Scientist: The target is 5-carboxymethyl-2-hydroxymuconate Delta-isomerase from Shimia: MPHLILEHSSELSESHDITALMDAVFDLASAHPVFAAAPAAVKVRSIACTNVRSGLTPETFAHLTVKMLSGRSTEAKAGLAEDLLRLLHTHLTGVGSLSVEPVDMEREVYRKRAL

The starting binder is a nanobody: QVQLVESGGGLVQAGGSLRLSCAASGNIFRNNDVGWYRQTPGSQRELVATIDGEDLDYAGNTNYVDSVKGRFTISGDNAKNTVYLQMSSLKPEDTAVYYCNLRLKLRYLPKKIQYWGQGTQVTVSS

Modelled complex:
Amino acid sequence: MPHLILEHSSELSESHDITALMDAVFDLASAHPVFAAAPAAVKVRSIACTNVRSGLTPETFAHLTVKMLSGRSTEAKAGLAEDLLRLLHTHLTGVGSLSVEPVDMEREVYRKRAL
Amino acid sequence: QVQLVESGGGLVQAGGSLRLSCAASGNIFRNNDVGWYRQTPGSQRELVATIDGEDLDYAGNTNYVDSVKGRFTISGDNAKNTVYLQMSSLKPEDTAVYYCNLRLKLRYLPKKIQYWGQGTQVTVSS
Repeated sequence: MPHLILEHSSELSESHDITALMDAVFDLASAHPVFAAAPAAVKVRSIACTNVRSGLTPETFAHLTVKMLSGRSTEAKAGLAEDLLRLLHTHLTGVGSLSVEPVDMEREVYRKRAL
Repeated sequence: QVQLVESGGGLVQAGGSLRLSCAASGNIFRNNDVGWYRQTPGSQRELVATIDGEDLDYAGNTNYVDSVKGRFTISGDNAKNTVYLQMSSLKPEDTAVYYCNLRLKLRYLPKKIQYWGQGTQVTVSS
């Protein structure tokens, strides 16, 4: 049940094609071996952040949080993050900071309904 | 948006030379696989040449289809975000649309994620 959430400095909405990036993130994640058991469960979204400060130059950033149910190995999560970072790098040229953070969700408390 | 824009095609006599260029929208060739493909009407797209984007500035780790070996050279300039195909001793059978290709080096995903330019026509007259 993965949620992929891109937080980014708001100027990226004008300087880059965030819609195309979200489509590419969806396609990569949906095809990735880490989510092979339920590729239809992948959800992606973006959040443009207007109040940003960073010690980097340029101050622009994009951070992709990948929330997934617990139980995958550190190696599997790291490999997914490496593949996603390469995708971000290719789409988000000139952005000061790019990062991908896999995060485990607690299985016993997660609830979902889909039509 | 990932954009690859080819240029440098045109009409040339057999035995002539052309240099194709592929300009990228940013510094995206490094750490990826880069190549040139060609296609004639009614045929599948054929690999022509590939280069590891890490070696773009000095043309290392290249691969060529046999029909172009010794005649074509793939190279580039990472500072200009540009890949080249130097074509020499051109033959009528080299007539095709030439496409620039970027393939992501993914570690765990077996499926290819790749991007194509719109192509540039090369026509070699006899």

Where do they meet?

Colleague: At a largely helical site, where the nanobody's CDR3 loop lies across target residues 28 to 33 and 79 to 91, helped by CDR1 and framework Val2. Numbering is sequential along each chain, not an antibody scheme. All structures and binding effects here are predicted rather than measured.

Scientist: Take the replacement L109Y. Binder Leu109 touches target Ala31 and His32, and its backbone hydrogen-bonds to Asp83. What happens?

Colleague: The modelled interaction is about unchanged. Tyrosine keeps those contacts, reaches target Leu28 and hydrogen-bonds to the Asp27 backbone, without evident benefit. The parent sequence, meaning the best design so far, stays.

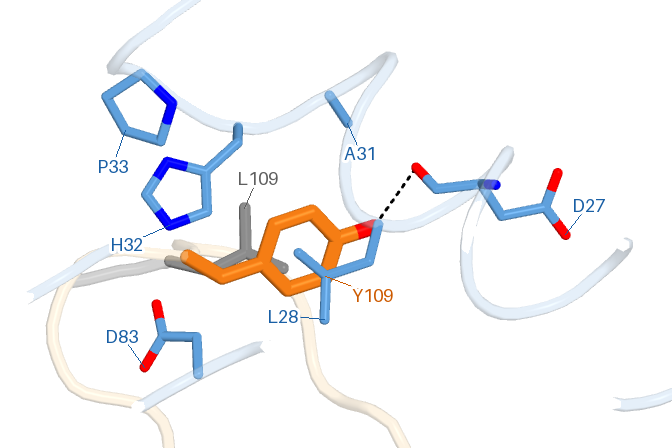
L109Y near target Asp27, Leu28, Ala31 and His32, with the old side chain gray, the new one orange and target residues blue. Dashes in these pictures mark polar contacts in a single prediction; the description keeps to bonds found in a majority of the models.

Scientist: And L109F, at the same leucine?

Colleague: It comes out level in the prediction and is not kept. Phenylalanine also adds target Leu28, so an extra contact alone seems insufficient.

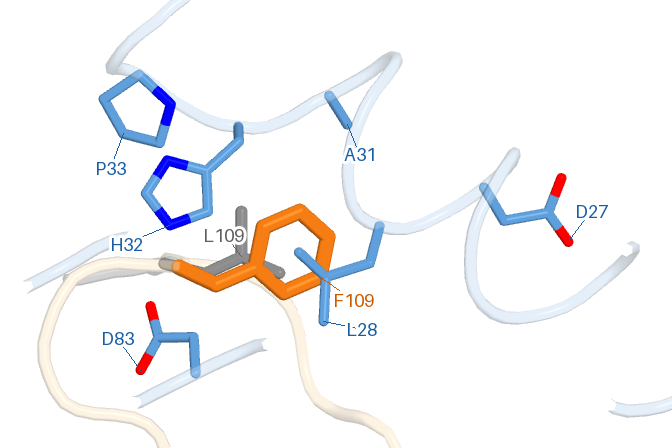
L109F beside target Leu28, Ala31 and His32.

Scientist: Binder Tyr108 rests against target Gly79, with a backbone hydrogen bond to Asp83. What does Y108M do?

Colleague: The modelled interaction gets stronger, and this mutant becomes the parent sequence. Methionine keeps both contacts and adds target His32 and Val34, while binder Arg107 settles against Gly79 and Glu82. A flexible, nonpolar chain probably fits this space better than a rigid ring.

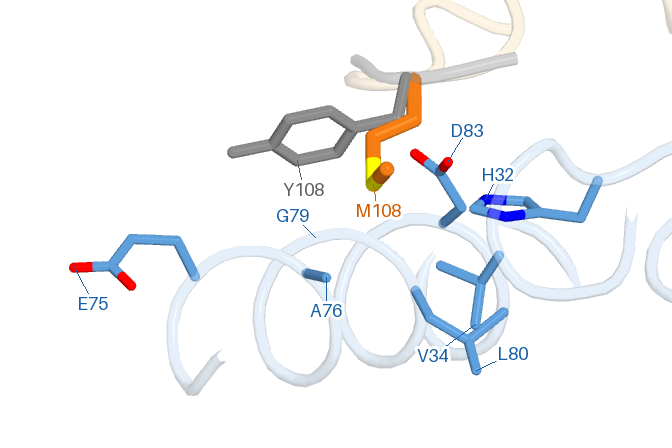
Y108M among target His32, Val34, Gly79 and Asp83.

Scientist: In that parent sequence, binder Leu106 touches target Asp83 and Arg86. How about L106F?

Colleague: It comes out far ahead in the prediction and is carried forward. Phenylalanine touches both and reaches target Leu28. Binder Leu109 also gains Leu28, and Lys111 gains Ala31. The broad ring plausibly fills the gap between the helices and seats the loop.

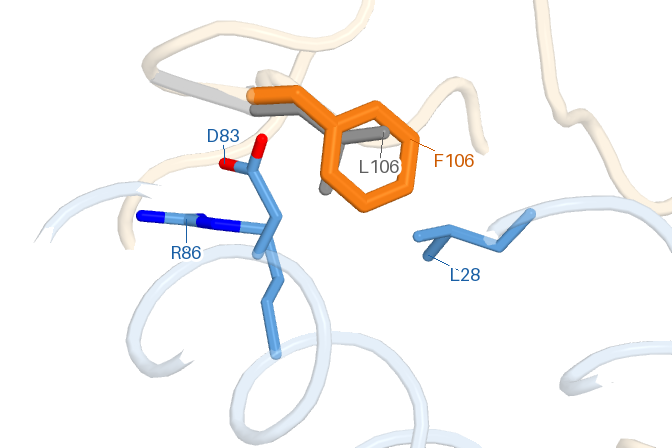
L106F with target Leu28, Asp83 and Arg86.

Scientist: Binder Leu109 now lies against target Leu28, Ala31 and His32. What about L109H?

Colleague: The modelled interaction gets much weaker, so leucine stays. The binder cannot be placed reliably, leaving no contacts to interpret. Histidine may be too polar for this largely nonpolar patch.

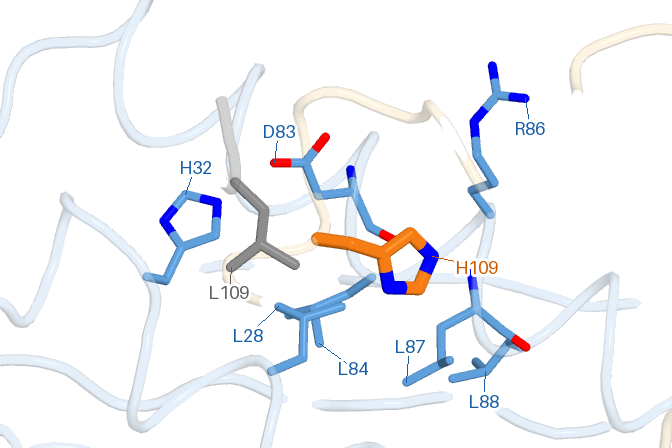
L109H, superimposed on the parent sequence's pose, with target Leu28, His32, Asp83 and Leu87.

Scientist: Consider Y58T+L109Y. Binder Tyr58, in CDR2, has no consistent target contact, and Leu109 sits as before.

Colleague: The pair comes out ahead in the prediction, and both are kept. Thr58 makes no lasting contact either, and Tyr109 touches what leucine did. Binder Leu104 loses target Leu87, and Ile113 loses Leu28. The contacts don't explain the gain. L109Y was neutral in an earlier background, but neither replacement is isolated in this one.

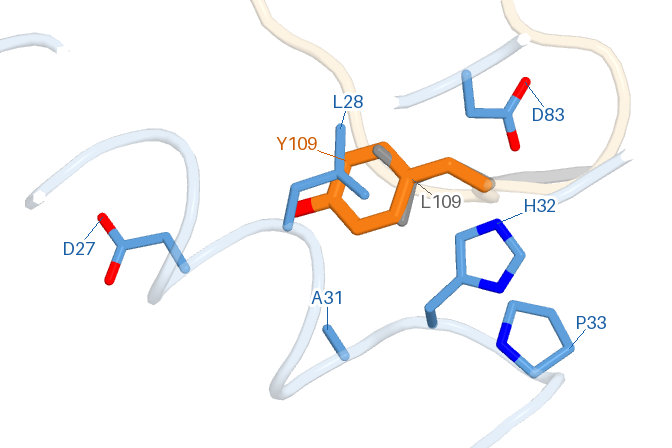
The L109Y replacement of this pair, beside target Leu28, Ala31 and His32.

Scientist: What if Y109F removes the hydroxyl from that tyrosine, over target Leu28, Ala31 and His32?

Colleague: The prediction hardly moves, and tyrosine remains. Phenylalanine makes the same contacts, suggesting the hydroxyl contributes little.

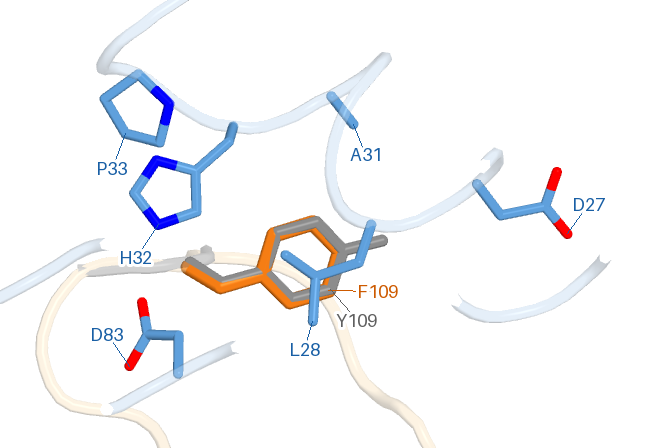
Y109F with target Leu28, Ala31 and His32.

Scientist: How does N31L+F106Y fare? Binder Asn31 has a backbone hydrogen bond with target Arg86, and Phe106 touches Leu28, Asp83 and Arg86.

Colleague: It falls far behind in the prediction and is dropped. No dependable binding arrangement emerges. A buried hydroxyl at 106 could be costly, or leucine could disturb CDR1, but the two can't be separated.

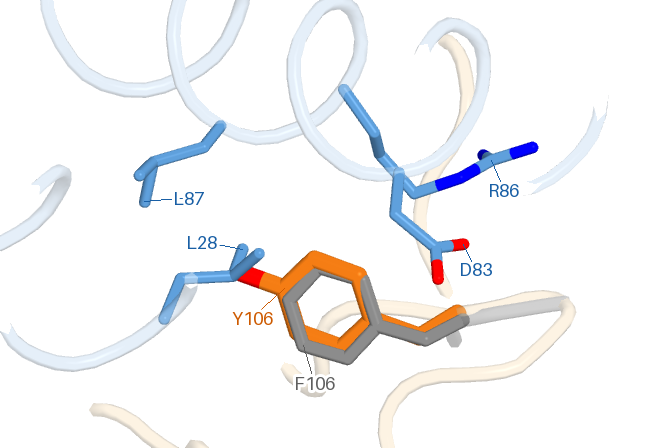
The F106Y replacement of this pair, with target Leu28, Asp83, Arg86 and Leu87.

Scientist: And F106L+M108L? Binder Phe106 sits as before, while Met108 now touches target His32, Val34, Ala76 and Gly79.

Colleague: The modelled interaction gets weaker, so neither is kept. Leu106 misses target Leu28, Leu108 misses Val34, and binder Asn32 loses a hydrogen bond to Arg86. Binder Leu104 and Ile113 gain contacts, apparently without compensating. Either leucine might lack the necessary reach.

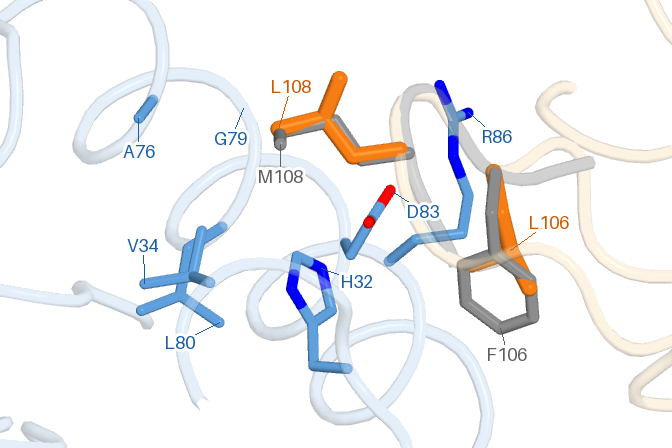
F106L+M108L with target His32, Val34, Ala76, Gly79, Asp83 and Arg86.

Scientist: What does F106L do alone, removing the ring between target Leu28, Asp83 and Arg86?

Colleague: This mutant also comes out behind in the prediction and is set aside. Leucine again misses target Leu28, although binder Leu104 and Ile113 pick up Leu87. This replacement could account for the pair's loss, leaving the effect of M108L uncertain.

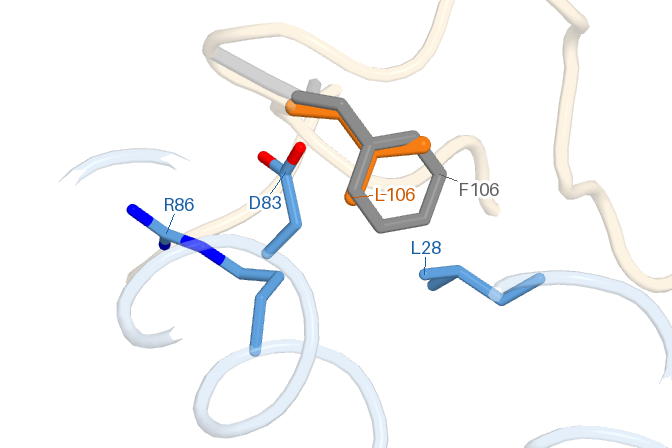
F106L with target Leu28, Asp83 and Arg86.

Scientist: And F106M, putting a flexible chain among those same residues?

Colleague: The modelled interaction weakens, and phenylalanine stays. Methionine reaches target Leu28 and Asp83 but loses Arg86. Of the three side chains, only phenylalanine spans all three residues in this background, which may explain its advantage.

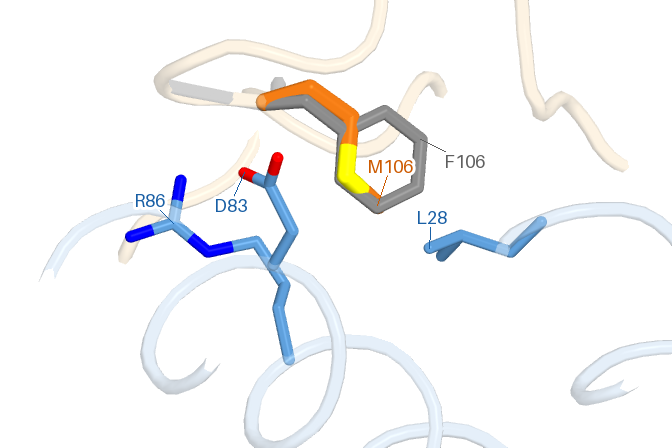
F106M with target Leu28, Asp83 and Arg86.

Scientist: Binder Tyr115 leans on target Thr90 and hydrogen-bonds to His91. What comes of Y115F?

Colleague: It comes out behind in the prediction, so tyrosine is retained. The ring still meets Thr90, but the hydrogen bond goes, as does binder Val2's contact with His91. This hydroxyl probably helps secure the edge of the interface.

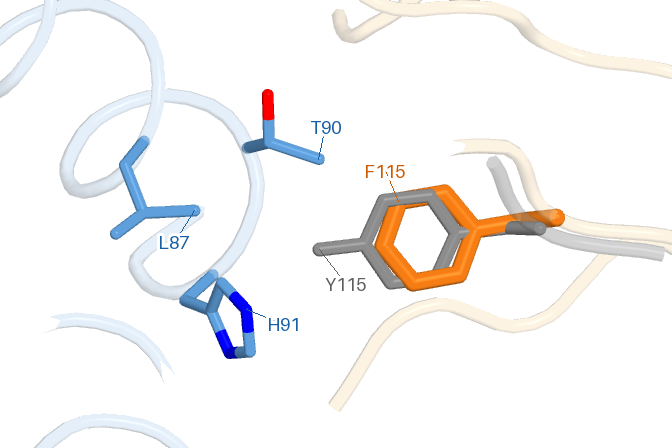
Y115F near target Leu87, Thr90 and His91.

Scientist: What about Y109R, where the tyrosine covers target Leu28, Ala31 and His32?

Colleague: The modelled interaction gets far weaker, and the parent sequence stands. Arginine only grazes target Asp27, and the backbone bond to Asp83 disappears. Binder Asn32 and Phe106 lose Arg86, and Arg107 stops nestling against Glu82. As with histidine, a polar side chain seems ill suited here, even with an aspartate nearby.

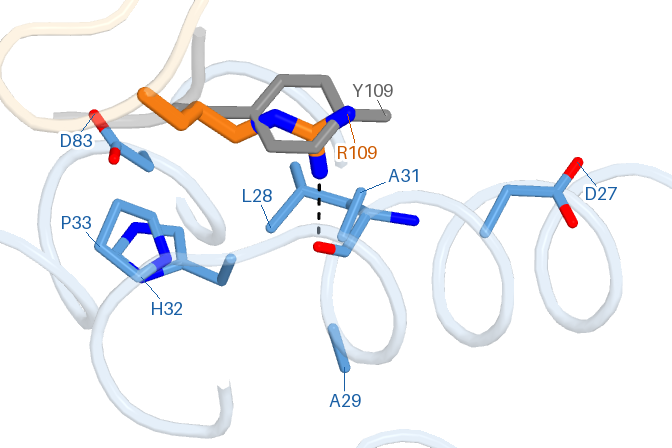
Y109R with target Asp27, Leu28, Ala31, His32 and Asp83.

Scientist: Binder Leu104 touches target Thr90. How does L104F do?

Colleague: The prediction puts it far behind, and leucine stays. The ring adds target Leu87, but binder Val2 loses His91 and Tyr115 loses Thr90. The extra bulk likely pushes those neighbours out of place.

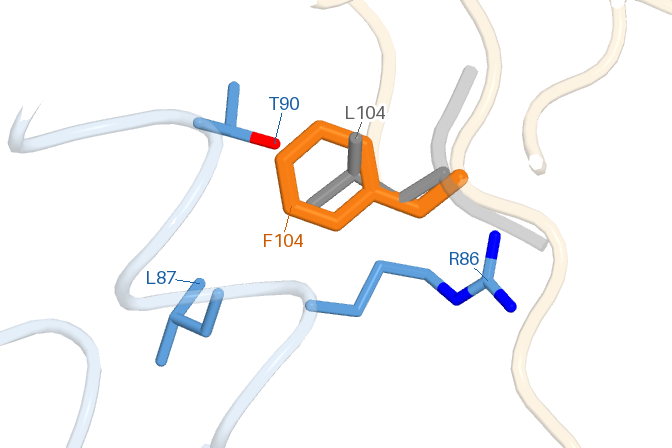
L104F near target Arg86, Leu87 and Thr90.

Scientist: And M108F+Y109L? Binder Met108 touches target His32, Val34, Ala76 and Gly79, while Tyr109 covers Leu28, Ala31 and His32.

Colleague: The modelled interaction gets weaker, so neither is adopted. Phe108 trades target Val34 for Glu75, while Leu109 keeps the tyrosine's contacts. A poorly fitting ring at 108 would agree with the earlier Y108M result, but the pair doesn't isolate it.

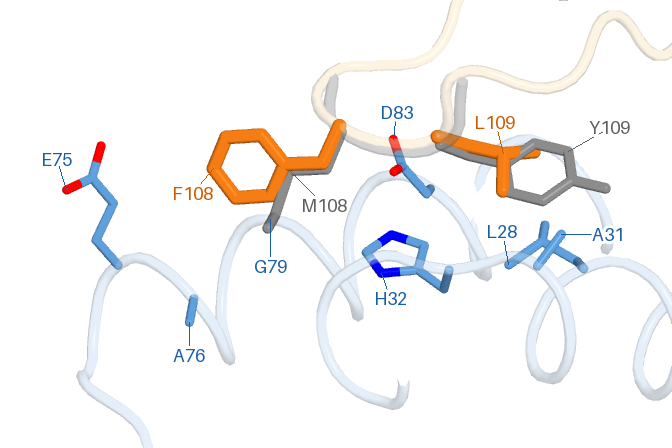
M108F+Y109L with target Leu28, Ala31, His32, Glu75, Ala76 and Gly79.

Scientist: Which design is best overall?

Colleague: The one carrying Y58T+L106F+Y108M+L109Y. It comes out far ahead of the start in the prediction, with a confidently modelled interface.

Its sequence is: QVQLVESGGGLVQAGGSLRLSCAASGNIFRNNDVGWYRQTPGSQRELVATIDGEDLDTAGNTNYVDSVKGRFTISGDNAKNTVYLQMSSLKPEDTAVYYCNLRLKFRMYPKKIQYWGQGTQVTVSS

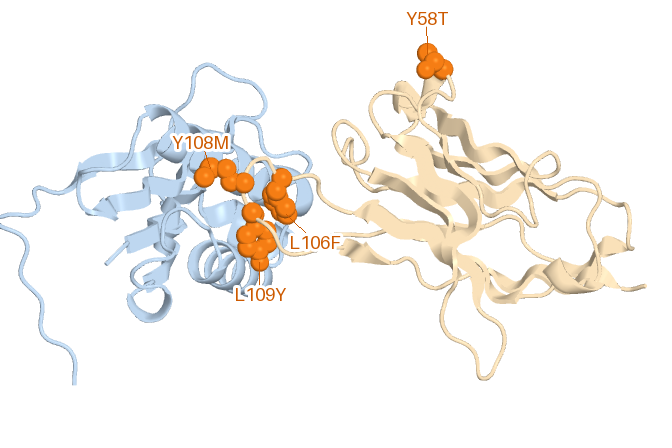
The whole final complex, with the target pale blue, the binder pale orange and the side chains that differ from the start as orange spheres.

Scientist: So what does this target want from a binder?

Colleague: The predictions favor a CDR3 anchored by hydrogen bonds from the backbone of residues 107 to 109 to target Asp83, and by a salt bridge from binder Arg107 to Glu82. CDR1 adds hydrogen bonds to target Arg86 and His89.

On that scaffold, they favor phenylalanine at binder 106, spanning target Leu28, Asp83 and Arg86, and flexible methionine at 108, reaching Val34. Position 109 accepts leucine, phenylalanine or tyrosine, with tyrosine in the best design. Near target Thr90 and His91, they favor leucine at 104 and a tyrosine at 115 with its hydroxyl intact. Thr58 is carried along with no clear role.

They argue against histidine or arginine at 109, leucine or methionine at 106, phenylalanine at 104 or 115 and, less certainly, aromatic rings at 108.